# A nanobody against a ParE-like toxin domain

How does a binder grip a surface that is part oily and part polar, built partly from strands and partly from loops? It has to cover nonpolar side chains while giving partners to the charges and backbone groups it takes away from water. That is the problem posed by our target, a ParE-like toxin domain-containing protein from Verrucomicrobiota.

Here is the target: MTIPSSGTQEFWQLYRALPLPVRMLARKNYALWSANAFHPSLHFKSIGKPNWSVRVGDHYRAVGKFTGDSFLWQWIGTHEDYNKRF

And here is the starting nanobody: QVQLQESGGGLVQAGGSLRLSCAASEHTGRPLATGWFRQAPGKEREFVAAIYWVSGSTYYADSVKGRFTISRDNAKRTQYLQMSSLKPEDTAVYYCAAMLLEDTGGTYVLRRYWGQGTQVTVSS

Numbering runs sequentially along each chain and follows no antibody scheme. Every structure and outcome here is a computer prediction, untested by experiment. Each round edits the best design so far, which we call the template.

## The loop around the target's Asp69

We begin with A33F/Y52N/S55Y, predicted to be a far weaker hit than the template. In the template, the binder's Tyr52 hydrogen-bonds to the backbone of the target's Thr2 and rests against Pro4 and Asp69. Ser55 also bonds to Asp69, and Ala33 grazes Met1. The variant has no reliable pose, so we can only infer that losing those polar contacts, adding two rings, or both, spoils the fit.

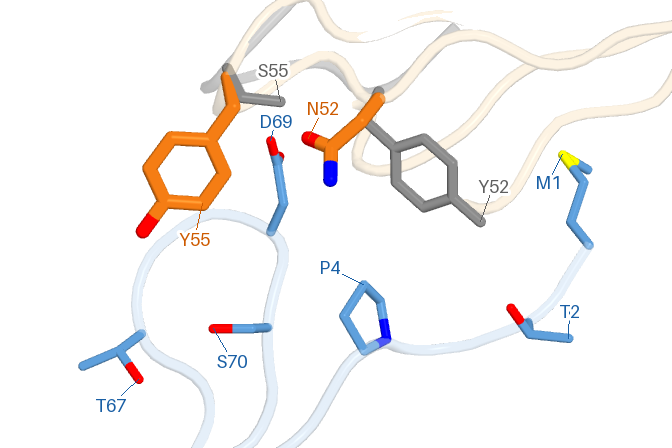
S55Y and Y52N, overlaid on the template's pose near the target's Thr2, Pro4 and Asp69, with old side chains gray, new ones orange and target residues blue. Here and below, any dashes link polar atoms that lie close in one sampled model; the discussion ignores those that don't recur across predictions.

In the R30N/L32N/G56A/T107Q variant, predicted recognition of the target is much poorer than in the template. The binder's Arg30 normally reaches the backbone of the target's Gly68, and Leu32 covers Ile3, Phe66 and Asp69. Gly56 brushes Asp69, while Thr107 leans on Ser46. Asparagine lacks both arginine's reach and leucine's oiliness, but with several edits and an uncertain pose, we cannot assign blame.

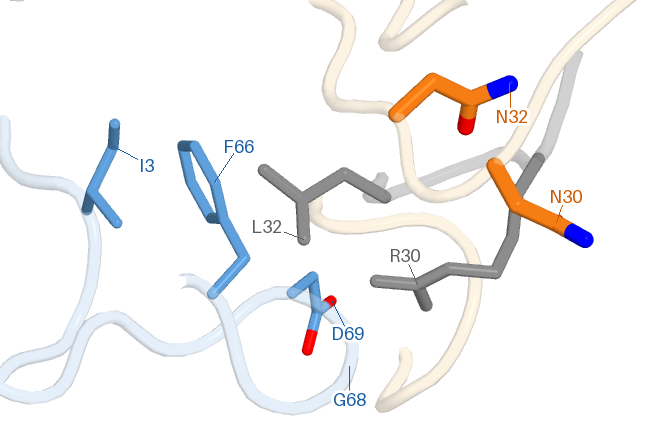
L32N and R30N beside the target's Ile3, Phe66, Gly68 and Asp69.

Y52R, on its own, weakens predicted binding. Like the tyrosine, the binder's new arginine bonds to the backbone of the target's Thr2 and touches Pro4, and it adds a bond to the backbone of Asp69. But the ring's packing against Asp69 goes, as does the side-chain bond from the binder's Ser55. Apparently a flat ring serves this spot better than a positive charge, even beside an acid.

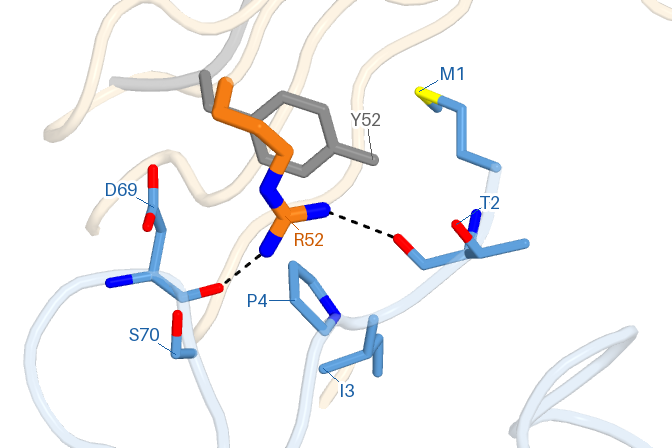
Y52R among the target's Thr2, Pro4 and Asp69.

## CDR3, the strands and the neighboring loops

Modeling suggests that M99F/G105S/R112M greatly loosens binding relative to the template. The binder's Met99 normally touches the target's Met1 and Phe38, Arg112 lies against Phe38, and the backbone of Gly105 bonds to Lys49. No dependable pose emerges. A rigid ring may fit poorly where methionine could bend, or the loop may need glycine's freedom.

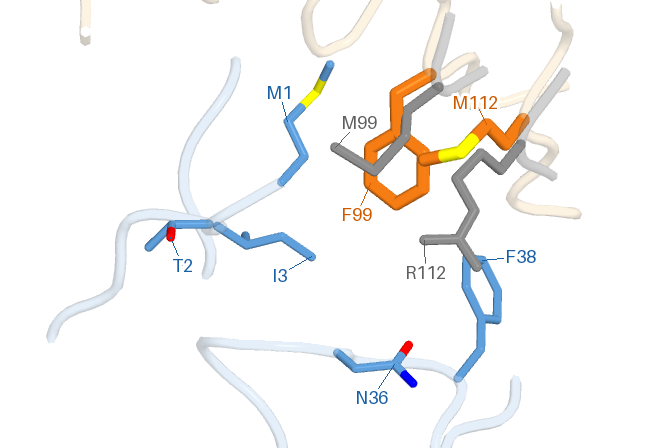
M99F and R112M near the target's Met1 and Phe38.

The L32G/V54W/D103S/R111Q variant's affinity is estimated to be far lower than the template's, and its placement is again uncertain. Glycine removes the binder's Leu32 side chain from the target's Ile3 and Phe66, and serine cannot make Asp103's salt bridge to Lys49. Tryptophan brings bulk where Val54 meets Gly68 and Asp69, whereas Arg111 only skims Phe38. Any of these edits could contribute.

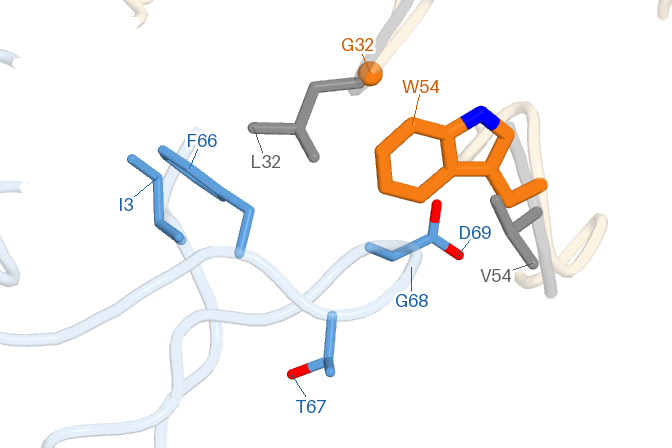
V54W and L32G, overlaid on the template's pose near the target's Ile3, Phe66, Gly68 and Asp69.

The binder with Y108E is predicted to be a stronger hit than the template. The tyrosine at this CDR3 position bonds through its backbone to the target's Ser46 and lies against Lys49 and Trp52. Glutamate keeps all of that and adds a hydrogen bond to Trp52, while the binder's Leu110 picks up Phe66. A carboxylate plausibly suits the indole NH and the nearby positive charge, though no new salt bridge appears. This variant becomes the template.

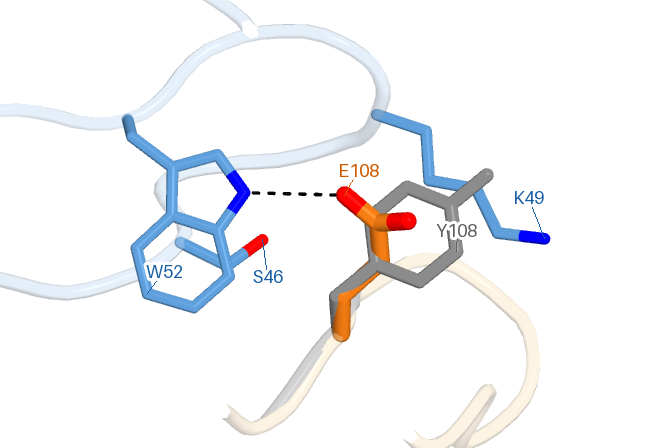
Y108E with the target's Ser46, Lys49 and Trp52.

In the V54S/G106E/E108P variant, computed recognition is much poorer than in the template. The binder's Ser54 trades valine's packing for a side-chain bond to the target's Asp69, and Glu106 keeps glycine's backbone bond to Lys49. Pro108 still packs in place, but the hydrogen bonds to Ser46 and Trp52 vanish, as we might expect without a backbone NH or a carboxylate. The binder's Trp53 also loses its bond to Asp69, and Leu110 leaves Phe66. Proline is a suspect, though it is not tested alone.

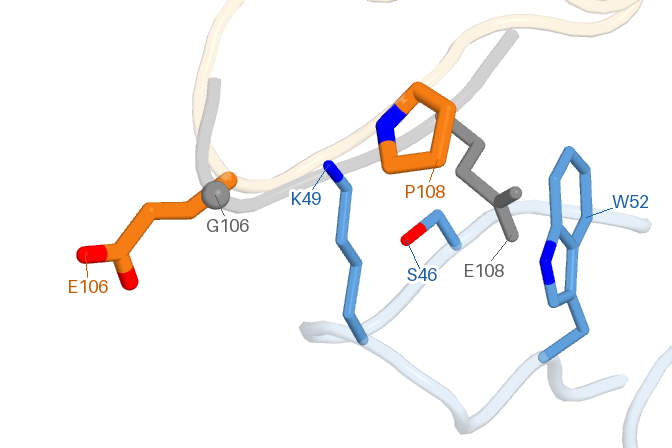
E108P and G106E beside the target's Ser46, Lys49 and Trp52.

## From the target's N-terminus to Trp52 and Phe66

A33V/T34S/R111K improves predicted binding. Where alanine only grazes the target's Met1, the binder's Val33 packs against it, although Ala50 loses its own contact there. Ser34 and Lys111 stay at the fringes of Met1 and Phe38, like their predecessors. A slightly larger nonpolar side chain against methionine is the natural explanation, but the credit belongs to the set. All three edits enter the template.

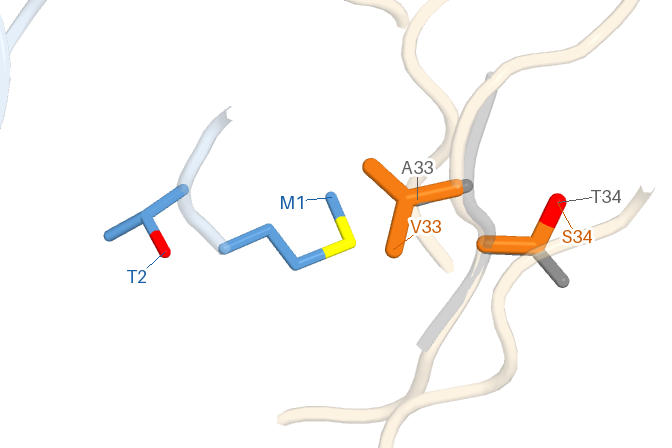
A33V and T34S near the target's Met1 and Thr2.

Modeling suggests that S34K/S55G/G106R/E108D loosens binding sharply against this new template, leaving no trustworthy pose. Glycine removes the binder's Ser55 hydroxyl from the target's Asp69, and Asp108 may be too short to reach Trp52 as glutamate does. Meanwhile, long positive side chains arrive near the target's Met1 and Lys49, where crowding or repulsion is possible.

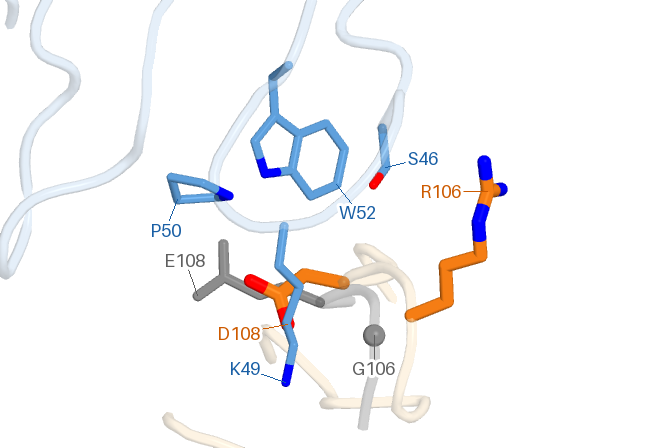
E108D and G106R near the target's Ser46, Lys49 and Trp52.

The S34R/L101F/D103N variant's estimated affinity is far below the template's. The binder's Leu101 normally sits against the target's Trp52 and Phe66, and phenylalanine needs more room. Asn103 lacks the charge for the Lys49 salt bridge, and Arg34 is much larger than the serine beside Met1. With the pose unresolved, these remain candidate causes.

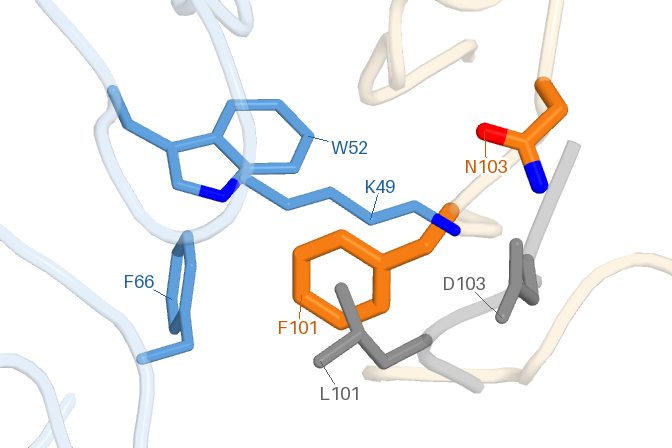
L101F and D103N with the target's Lys49, Trp52 and Phe66.

The binder with L101W alone is predicted to be a far weaker hit than the template. You might expect an indole to stack well with the target's Trp52 and Phe66, yet leucine's packing gives way to no credible pose at all. The likely reading is that space here is limited, which also fits the result with phenylalanine.

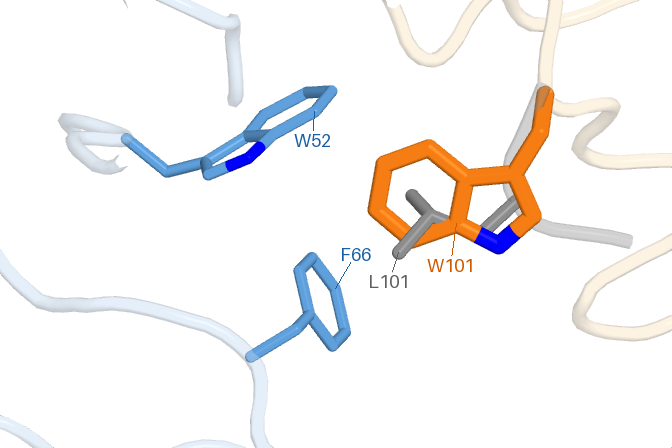
L101W beside the target's Trp52 and Phe66.

## The CDR3 backbone beside Lys49

In the G106P variant, predicted recognition is about equal to that of the template. Proline preserves glycine's backbone bond to the target's Lys49, presumably through its carbonyl, and the binder's Leu110 gains contact with Phe44. The loop seems to accept the stiffer residue without clear benefit, so the template stays.

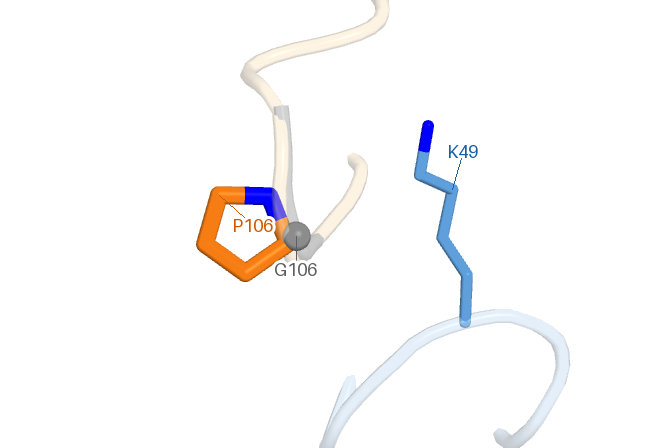
G106P next to the target's Lys49.

P31I/L100V/L101I/G106P improves predicted binding. The binder's positions 31 and 100 have no stable contact with the target before or after, and Pro106 keeps the bond to Lys49. Ile101 holds Phe66 but releases Trp52. Elsewhere, the binder's Leu32 regains contacts with Ile3 and Asp69 that had slipped since the start, and Leu110 exchanges Phe66 for Phe44. Since G106P alone changes little, the other edits probably matter, perhaps by reshaping the loops. We carry all four into the template.

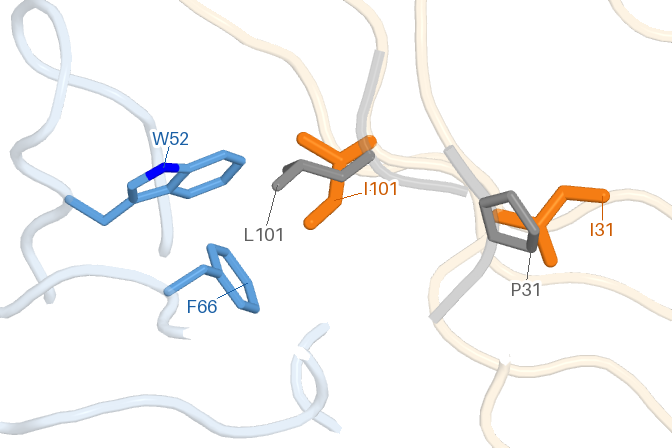
L101I and P31I, with the target's Trp52 and Phe66.

## Met1 and the aromatic patch around Phe38

The modeled complex suggests that G35S loosens binding compared with the template. The binder's Gly35 hardly meets the target's Met1, whereas serine presses against it, so the added contact does not explain the loss. Perhaps the methionine needs that space, or a hydroxyl is a poor neighbor for it.

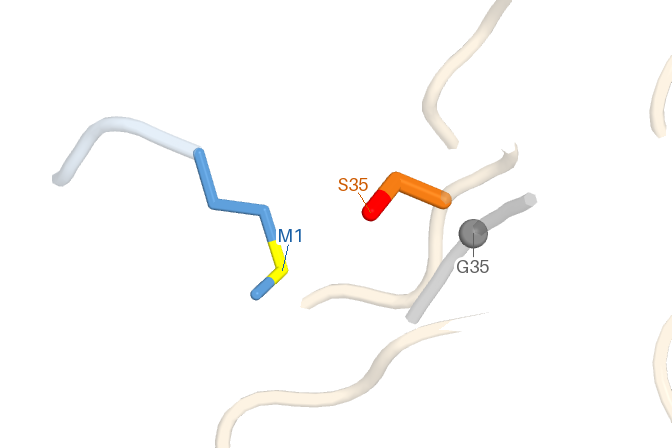
G35S beside the target's Met1.

The V33W/G35F/L110I variant's affinity is estimated to be far lower than the template's, with no convincing pose. Large rings replace the binder's Val33 and Gly35, both beside the target's Met1, and crowding seems likely. Isoleucine also shifts the branch point of Leu110, which contacts the target's Phe38, Phe44 and Trp52. We cannot separate these effects.

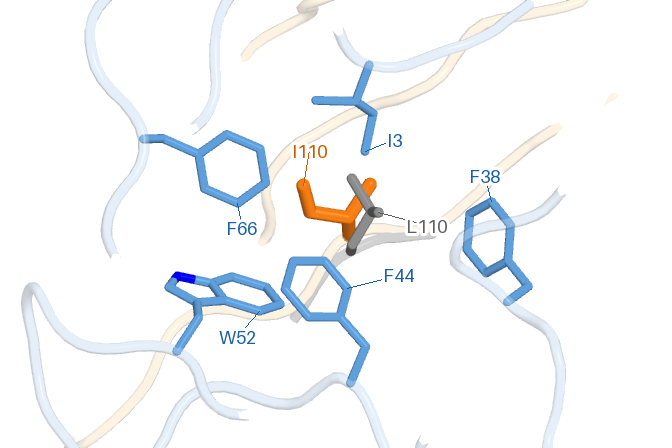
L110I, overlaid on the template's pose among the target's Phe38, Phe44 and Trp52.

The binder with L110Y is predicted to be a far weaker hit than the template. Tyrosine keeps leucine's contacts with the target's Phe38, Phe44 and Trp52 and reaches Ile3 too, while the binder's Ala50 returns to Met1. Those contacts do not account for the drop. The ring may strain the fit, or its hydroxyl may lack a partner.

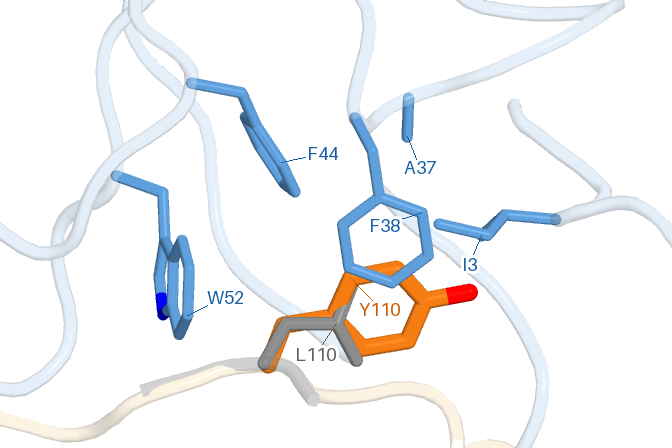
L110Y among the target's Ile3, Phe38, Phe44 and Trp52.

## The whole interface

The best design combines Y108E, A33V/T34S/R111K and P31I/L100V/L101I/G106P. It is predicted to bind far better than the starting nanobody, with a confidently modeled interface.

Its sequence is: QVQLQESGGGLVQAGGSLRLSCAASEHTGRILVSGWFRQAPGKEREFVAAIYWVSGSTYYADSVKGRFTISRDNAKRTQYLQMSSLKPEDTAVYYCAAMVIEDTGPTEVLKRYWGQGTQVTVSS

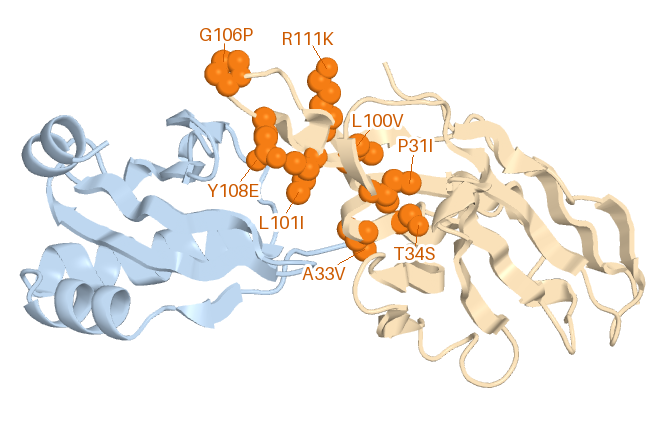
The final complex, with the target pale blue, the binder pale orange and side chains that differ from the start as orange spheres.

So what does this target want? On its nonpolar surface, the predictions favor modest, mostly aliphatic side chains. The binder's Val33 and Met99 meet the target's Met1, helped by framework Phe37, with Gly35 leaving room. Leu32 and Ile101 cover Phe66, and Leu110 sits among Phe38, Phe44 and Trp52.

At the polar edges, the predictions favor the binder's Tyr52 ring and Ser55 hydroxyl beside the target's Asp69, with backbone bonds from positions 53 to 55. Along the strands, they favor glutamate at 108, bonding to Ser46 and Trp52, and they retain Asp103 and the backbone of 105 and 106 against Lys49.

The clearest things to avoid, because each lowers predicted binding on its own, are tryptophan at 101, tyrosine at 110, arginine at 52 and serine at 35. Here, the models seem to reward a side chain that fits over one that simply touches more.